Scientist: The target is a helix-turn-helix domain-containing protein from Streptomyces, possibly just one domain of it: MMSTEETLRLTVAALMQLTRERQPDVAAAIGLTQPQLSRRQSGKSAWTLTDCDRLAAHWGMPTLDLLAGPTHAAGCLPAARRPTTGTQTAMPLAPPAPAPPAPPTAPPAPAE

The starting binder is an antibody Fv: VH: EVKLLESGGGLVQPGGSQKLSCAASGFTISDYLMSWVRQAPGKGLEWIGEITSTDGSTNYTPSLKDKFIISRDNAKNTLYLQMSKVRSEDTALYYCARVGGNAFEYWGQGTTLTVSS VL: DIVMTQAAFSNPVTLGTSASISCRSSKSLSLSNGNAFLYWYLQKPGQSPQLLIYQGSYRFSGVPDRFSSSGSGTDFTLRISRVEAEDVGVYYCAQGRDIRRTFGGGTKLEIK

Predicted complex (target, then binder):
């Protein structure tokens, strides 16, 4: 049985792998130093609610979706945030793309 | 549809106070990081500050920190900017914005504050 | 603070030709995955700003593919191929590396 914080550490690792971001990249995006992020991921420091809000904003989802576990959070990650070929010049988030969830931070509803 | 509508601008005397509102619709305001950005007449954009989604922590441009207060009312789905000790330099069009991917993805129309000299 | 520098004006362009807008930052915005903490906004006359490009090179939803952004480190360029009348406005670059966001001064694009 994993705590919410243990689950969040797994989610952060999964999302970093999906986006091919490294710890310094994510730390900068959320206002931490790389050592501060490393201590959170190793369990030596706790992730704060402020950190969770910033991680969620960085990855383009509501905080509750980020906290719901790695499988759920990965499914919420906007497709445009994933490298597909390494040469992507921003994939359109238009509805005809077969893959992915709605555009980042857009309502999850199927609104056009 | 995501919409943001600012209000509460107008004419204010120097040294005065004003509270701006940003009514959100199409999403729950406490689910997203929100920001205020302003634009003085004929000038560029200036970030004022932000409020985080779950925790409600605030951060500000340092020169504005003790002068402006960002808050929200989740029951009204509304973001606020409380301004005190306003000066002519605070005359601007004030926007609220919803943040995603560290970008300002959705912007309101803005509300104008004019500080008379 | 990260200072973002833009020229105030682009040379007026003829419809259907290309335009380039430069942006320089006082600190590197590059990420290890090839993305950057660099964003472009367009403010059309009388309108609010709208997001064009995020994370250095990705087009936001609904942005035509004639907009592209390139560059790394401290130097970035927005290119607009086949300029249309609706492209008139002021283009702002912005950084998202720090919690405090900062914008360039804006570059006005005019049509001959």
């Amino acid at each position: 049985m994993m705590s919410t914080e243990e689950t969040l550490r797994l989610t952060v690792a999964a999302l970093m792998q999906l986006t091919r971001e490294r710890q310094p990249d994510v730390a900068a995006a959320i206002g931490l130093t790389q050592p501060q992020l490393s201590r959170r991921q190793s369990g030596k420091s706790a992730w704060t609610l402020t950190d969770c809000d910033r991680l969620a904003a960085h990855w383009g989802m509501p905080t509750l979706d980020l906290l719901a576990g790695p499988t759920h959070a990965a499914g919420c990650l906007p497709a445009a945030r994933r490298p597909t070929t390494g040469t992507q010049t921003a994939m359109p988030l238009a509805p005809p793309a077969p893959a992915p969830p709605a555009p980042p931070t857009a309502p999850p509803a199927p609104a056009e | 549809e995501v919409k943001l509508l600012e209000s509460g601008g107008g004419l204010v005397q120097p040294g005065g106070s004003q509270k701006l509102s940003c009514a959100a619709s199409g999403f729950t305001i406490s689910d997203y990081l929100m920001s205020w950005v302003r634009q003085a007449p004929g000038k560029g954009l200036e970030w004022i500050g932000e409020i985080t989604s779950t925790d409600g922590s605030t951060n500000y441009t340092p020169s504005l920190k003790d002068k402006f207060i960002i808050s929200r009312d989740n029951a009204k789905n509304t973001l606020y900017l409380q301004m005190s000790k306003v000066r002519s330099e605070d005359t601007a069009l004030y926007y609220c914005a919803r943040v995603g991917g560290n970008a300002f993805e959705y912007w309101g129309q803005g509300t104008t504050l004019t500080v008379s000299s | 603070d990260i200072v973002m520098t833009q020229a105030a004006f682009s040379n007026p362009v003829t419809l259907g030709t290309s335009a380039s807008i430069s942006c320089r930052s006082s600190k590197s915005l590059s990420l290890s995955n090839g993305n950057a903490f660099l964003y472009w906004y367009l403010q059309k006359p009388g309108q609010s700003p709208q997001l064009l490009i995020y994370q250095g090179s990705y087009r936001f939803s609904g942005v035509p593919d004639r907009f592209s952004s390139s560059g790394s480190g401290t130097d970035f360029t927005l290119r607009i191929s086949r300029v249309e009348a609706e492209d008139v406005g002021v283009y702002y670059c912005a950084q998202g590396r720090d919690i405090r966001r900062t914008f360039g001064g804006g570059t006005k694009l005019e049509i001959k």

Where does it sit?

Colleague: Mostly on the target's helices. Numbering is sequential along each chain; HC and LC mark the antibody's heavy and light chains, and unmarked residues are the target's. HC CDR-H2 surrounds Thr50 and Asp53 with hydrogen bonds, HC Glu50 pairs with Arg54, and CDR-H3 meets the backbone of Ala29 and Ala57. LC CDR-L1 covers the surface around Asp25. All the structures and binding effects here come from computation, not experiment.

Scientist: What does HC Ser57→Thr/Gly101→Leu do?

Colleague: It is predicted to be beneficial. HC Thr57 keeps the hydrogen bond to Thr50 and adds packing against it. HC Leu101 keeps the backbone bond to Ala57 and reaches Gly60 and Pro78, which glycine could not. The pose shifts, and added nonpolar contact at either position could explain the gain. This becomes the working design.

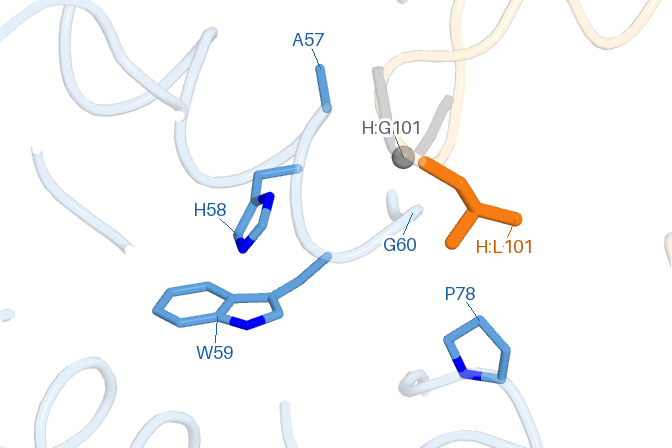
HC Gly101→Leu near Ala57, Gly60 and Pro78, with the old side chain gray, the new one orange and target residues blue. Here and below, any dashes link polar atoms that lie close in one sampled model; the text counts only contacts that most of the models share.

Scientist: And HC Leu101→Ser with LC Gly34→Tyr?

Colleague: That mutant is predicted to be strongly deleterious, with no reliable pose. Serine would give up the leucine's packing on Gly60 and Pro78. LC Gly34 has no stable target contact, but tyrosine might distort its loop. Either could be responsible.

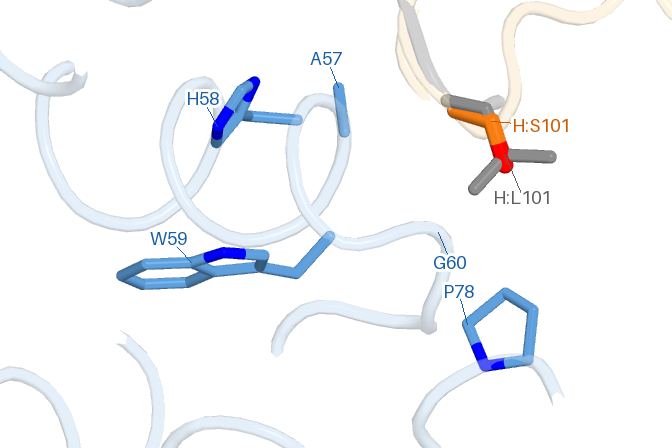
HC Leu101→Ser, overlaid on the earlier pose near Ala57, Gly60 and Pro78.

Scientist: How about LC Ser32→Asn/Asn33→Lys?

Colleague: The predicted effect is deleterious. LC Ser32 bonds to Asp25 through both side chain and backbone, while LC Asn33 bonds to the Thr19 backbone. Afterwards, LC Asn32 bonds only to the Arg20 backbone, LC Lys33 finds no lasting partner, and HC Asn102 leaves His58 as the pose moves. The original short polar pair seems to fit better.

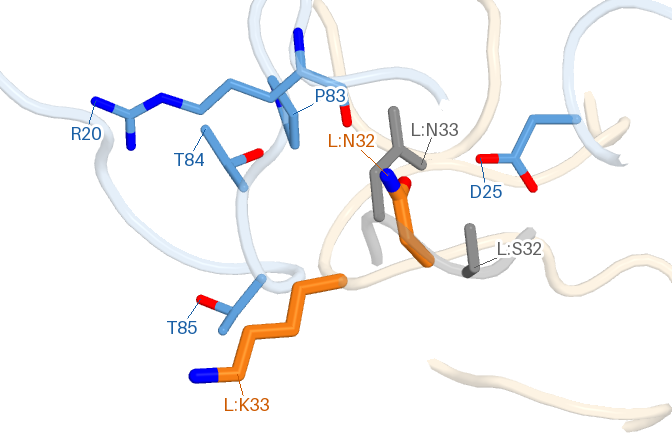
LC Ser32→Asn/Asn33→Lys near Arg20 and Asp25.

Scientist: What about HC Leu101→Gly with LC Arg97→Tyr?

Colleague: Strongly deleterious, by prediction, and the binder cannot be placed with confidence. Glycine removes the leucine's packing, but the starting design docks with glycine there. That casts suspicion on LC Tyr97, although the arginine it replaces only grazes Ala28.

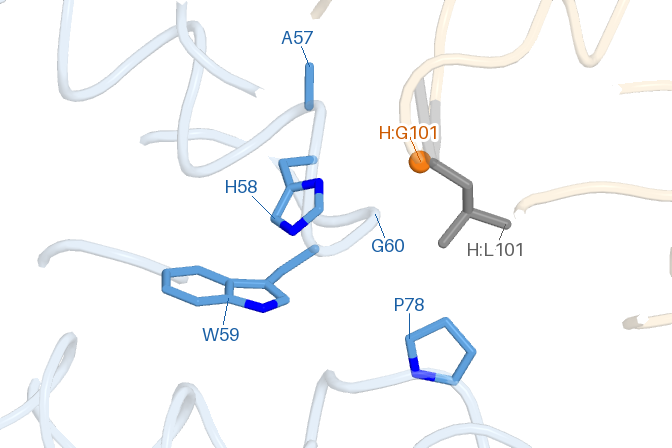
HC Leu101→Gly, overlaid on the earlier pose near Ala57, Gly60 and Pro78.

Scientist: And HC Thr52→Tyr/Asn102→Tyr?

Colleague: These are predicted to be strongly deleterious, leaving no dependable pose. HC Thr52 hydrogen-bonds to Asp53, while HC Asn102 bonds to the backbones of Ala29 and Ala57 and rests against His58. Aromatic rings may be too large for one or both of these close polar contacts.

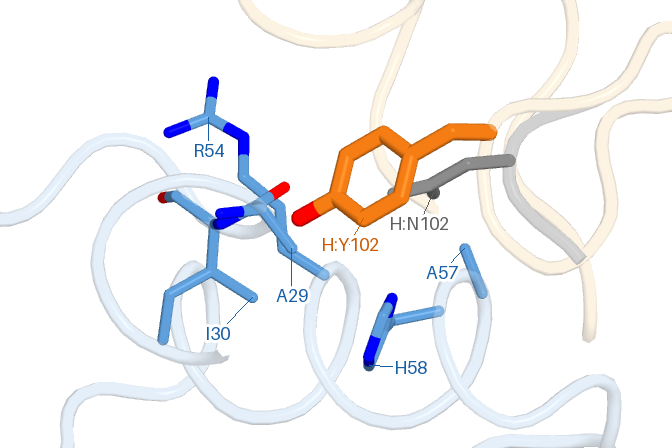
HC Asn102→Tyr, overlaid on the earlier pose near Ala29, Ala57 and His58.

Scientist: What happens with LC Gln55→Asp/Tyr58→Arg?

Colleague: The pair is predicted to be neutral. At LC 55, a hydrogen bond to Arg81 becomes a salt bridge. LC 58 trades packing on Ala80 and Arg81 for bonds to the Ala80 and Arg82 backbones. The shifted pose also brings HC Leu101 to Arg81 and LC Tyr54 to Ala80. The new polar bonds may only repay the cost of shedding water, and the working design stays.

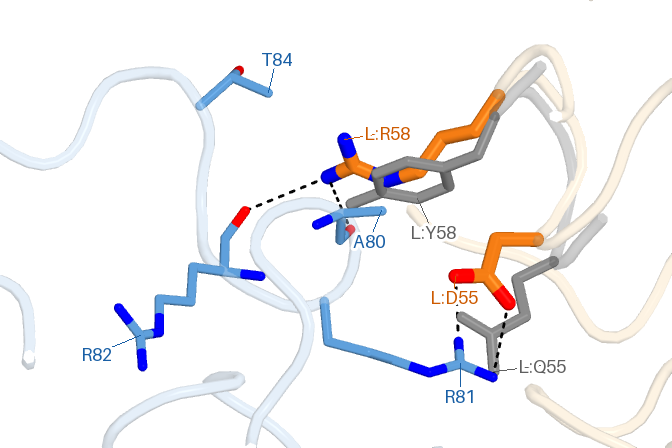
LC Gln55→Asp/Tyr58→Arg near Ala80, Arg81 and Arg82.

Scientist: How does HC Asn102→Ile with LC Arg97→Leu fare?

Colleague: It is predicted to be strongly deleterious, and no convincing pose emerges. Isoleucine cannot reproduce the asparagine's side-chain bond to Ala29, and leucine removes a charge beside Ala28. Both positions also figure in earlier deleterious pairs, so neither can be singled out.

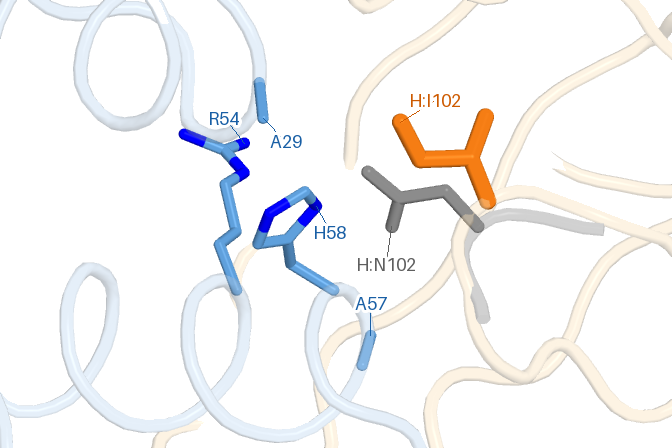
HC Asn102→Ile, overlaid on the earlier pose near Ala29, Ala57 and His58.

Scientist: And HC Ser53→Tyr/Thr54→His?

Colleague: The prediction is strongly deleterious, without a trustworthy pose. Both original residues bond to Asp53 through backbone and hydroxyl, and HC Ser53 also bonds to Thr63. Two rigid rings side by side could disrupt the loop's fit around that carboxylate.

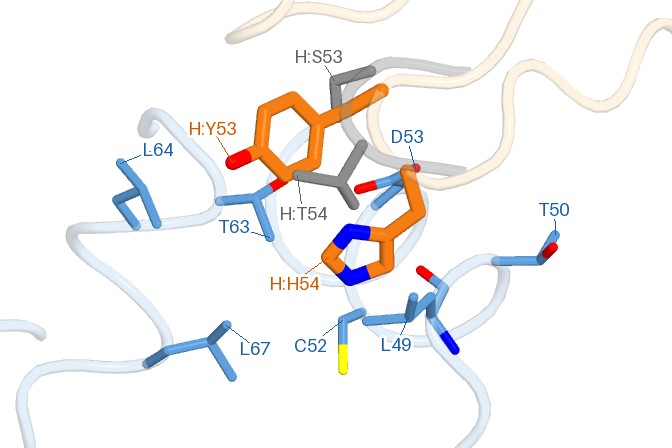
HC Ser53→Tyr/Thr54→His, overlaid on the earlier pose near Thr50, Asp53 and Thr63.

Scientist: What about HC Gly56→Leu with LC Asn33→Arg?

Colleague: This mutant is predicted to be strongly deleterious, and its placement is uncertain. HC Gly56 only brushes Asp53, but may allow a turn that leucine strains. Replacing LC Asn33 risks its Thr19 bond and puts positive charge near Arg20, as the earlier lysine does.

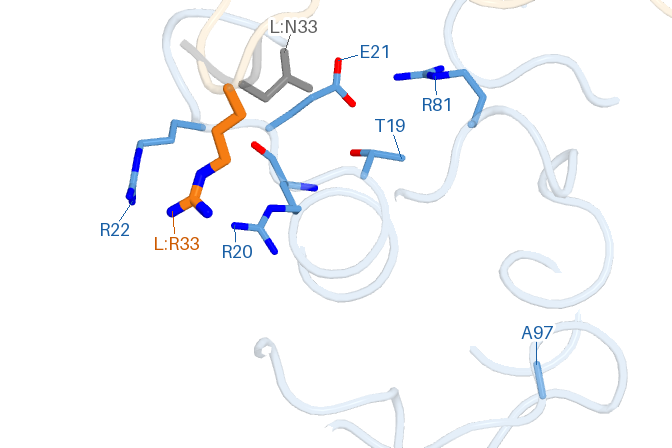
LC Asn33→Arg near Thr19, Arg20 and Arg22.

Scientist: And HC Glu50→Asp/Gly100→Ser?

Colleague: They are predicted to be beneficial. HC Asp50 keeps the Arg54 salt bridge with a shorter side chain. HC Ser100 lightly touches Gly60 as well as Ala57, which the glycine already skims. The pose adjusts, but these small contact changes don't explain the gain. Both edits enter the working design.

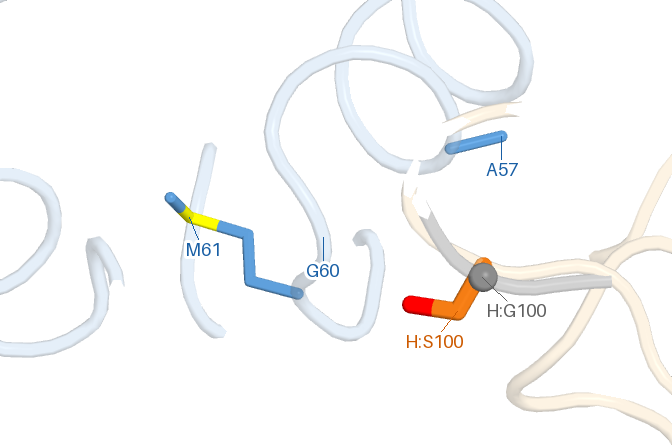
HC Gly100→Ser near Ala57, Gly60 and Met61.

Scientist: What does HC Asp55→Ser with LC Asp98→Gly do?

Colleague: The predicted effect is beneficial. HC Asp55 sits close to Asp53, acid against acid. Serine removes that pairing and offers Asp53 a hydroxyl bond, while staying against Leu49 and Thr50. In the shifted pose, LC Gly98 makes a backbone bond to Ala28, where the aspartate had no steady contact. Both changes plausibly help, and both are carried forward.

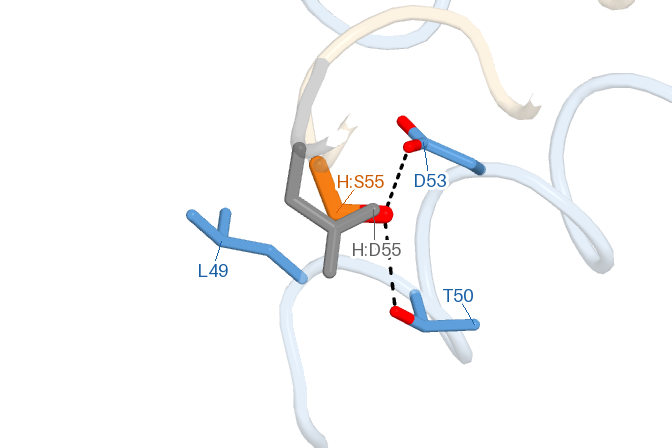
HC Asp55→Ser near Leu49, Thr50 and Asp53.

Scientist: And HC Ser55→Lys with LC Ser57→Asp?

Colleague: That is predicted to be neutral, so the working design stands. Lysine keeps the Leu49 contact and backbone bond to Asp53, but loses the hydroxyl bonds and forms no salt bridge. As the pose moves, HC Thr54 gains a bond to Thr63 and HC Ser53 loses its backbone bond to Asp53. LC 57 stays clear of the target. Lysine's charge may suit the acidic neighborhood enough to offset the losses.

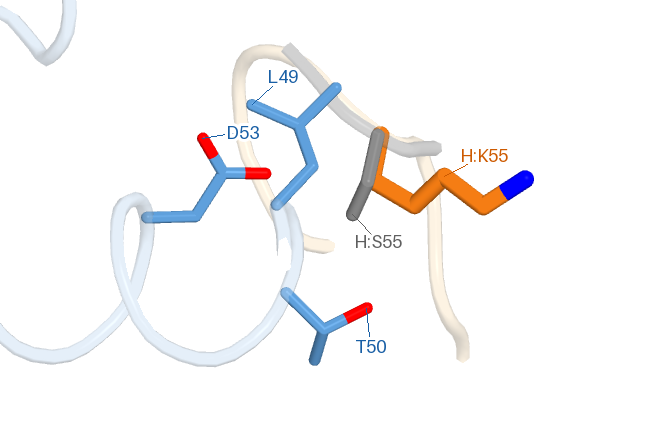
HC Ser55→Lys near Leu49, Thr50 and Asp53.

Scientist: How about HC Gly26→Tyr with LC Arg59→Trp?

Colleague: Neutral is the prediction, and neither is kept. HC 26 remains off the interface. LC Trp59 lies against Thr89, Ala90 and Met91, where arginine had no stable hold, and its neighbors join in. However, LC Gln55 loses its bonds to His58 and Arg81, and HC Ser53 its backbone bond to Asp53. Contact with this probably flexible tail seems only to balance those losses.

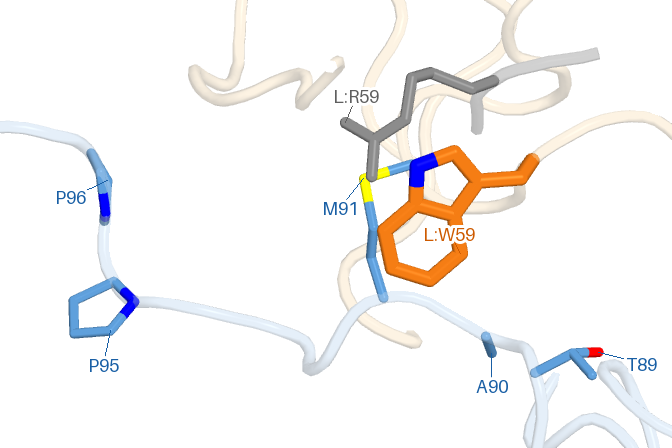
LC Arg59→Trp near Thr89, Ala90 and Met91.

Scientist: And LC Phe37→Trp/Ile99→Lys?

Colleague: These are predicted to be strongly deleterious. Tryptophan keeps the contacts with Ala28 and Ala29 and extends to Asp25. Lysine still meets Gly31 and Arg54, but sets a positive charge beside that arginine. The pose shifts, breaking the HC Asp50 salt bridge and the HC Asn102 bond to Ala29. Repulsion is a likely cause, though the larger ring could contribute.

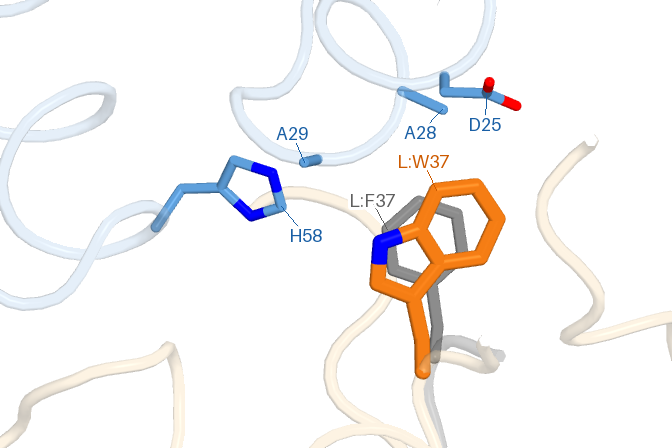
LC Phe37→Trp near Asp25, Ala28 and Ala29.

Scientist: What about LC Phe60→Leu/Ile99→Thr?

Colleague: This pair is predicted to be neutral and is not kept. LC 60 is away from the target either way. Threonine stays against Arg54 but loses Gly31, and the moved pose drops both the HC Asp50 salt bridge and HC Thr52's contact with Arg54. Losing that bridge is therefore unlikely to explain the previous mutant by itself.

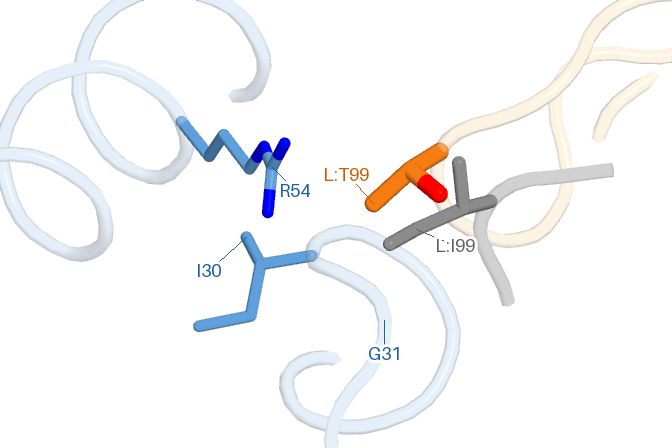
LC Ile99→Thr near Ile30, Gly31 and Arg54.

Scientist: And HC Tyr32→Phe/Ser53→Met?

Colleague: They are predicted to be neutral, leaving the working design unchanged. HC 32 loses a faint touch on Pro62. Methionine keeps the backbone bond to Asp53 and swaps the hydroxyl bonds for packing on Asp53, Ala56 and Ala57. With the shift, HC Asn102 loses Ala29 and His58, and HC Thr52 loses Arg54. Apparently a flexible side chain can replace this hydroxyl.

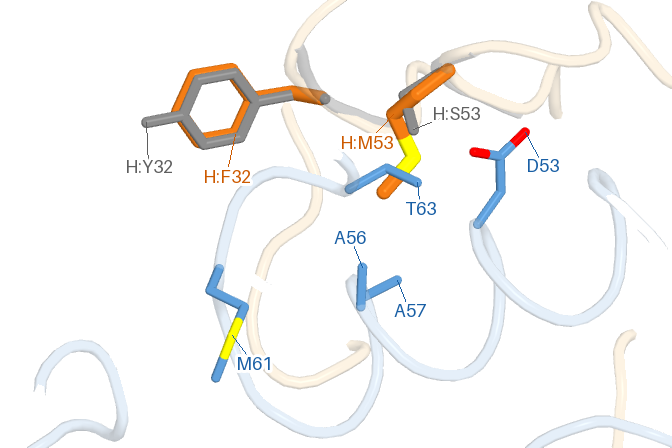
HC Tyr32→Phe/Ser53→Met near Asp53, Ala56, Ala57 and Thr63.

Scientist: Which design is best overall?

Colleague: The one with HC Glu50→Asp/Asp55→Ser/Ser57→Thr/Gly100→Ser/Gly101→Leu and LC Asp98→Gly. It is predicted to bind far better than the start, with a confidently modelled interface.

Its sequence is: VH: EVKLLESGGGLVQPGGSQKLSCAASGFTISDYLMSWVRQAPGKGLEWIGDITSTSGTTNYTPSLKDKFIISRDNAKNTLYLQMSKVRSEDTALYYCARVSLNAFEYWGQGTTLTVSS VL: DIVMTQAAFSNPVTLGTSASISCRSSKSLSLSNGNAFLYWYLQKPGQSPQLLIYQGSYRFSGVPDRFSSSGSGTDFTLRISRVEAEDVGVYYCAQGRGIRRTFGGGTKLEIK

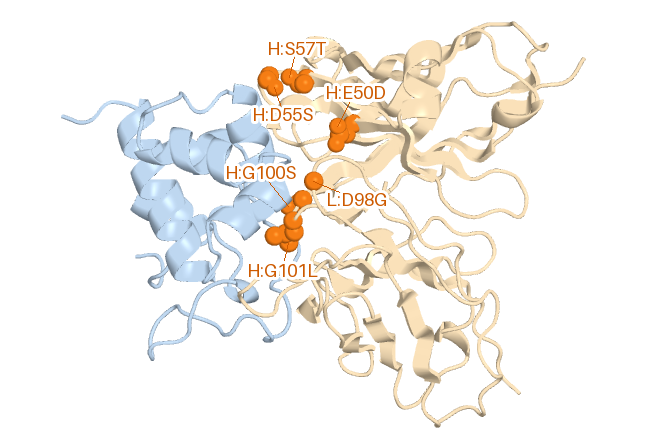
The final complex, with the target pale blue, the binder pale orange and side chains that differ from the start as orange spheres.

Scientist: So what does this target want?

Colleague: The predictions favor small hydroxyl residues at HC 52 to 55 and 57, around Asp53 and Thr50, though methionine at HC 53 and lysine at HC 55 appear tolerated. They favor leucine at HC 101 against Gly60 and Pro78, asparagine at HC 102, and LC Ser32 and Asn33 facing Asp25 and Thr19. LC Phe37 and Gly98 cover Ala28, while Arg54 is met by a short acid at HC 50 and an uncharged residue at LC 99.

They disfavor like charges beside Asp53 or Arg54, long basic residues at LC 33, and rings crowded into HC 52 to 54 or 102. Extra contacts around Arg81 or the tail bring no predicted gain. Since every mutant pairs two edits, each single-position preference remains an inference.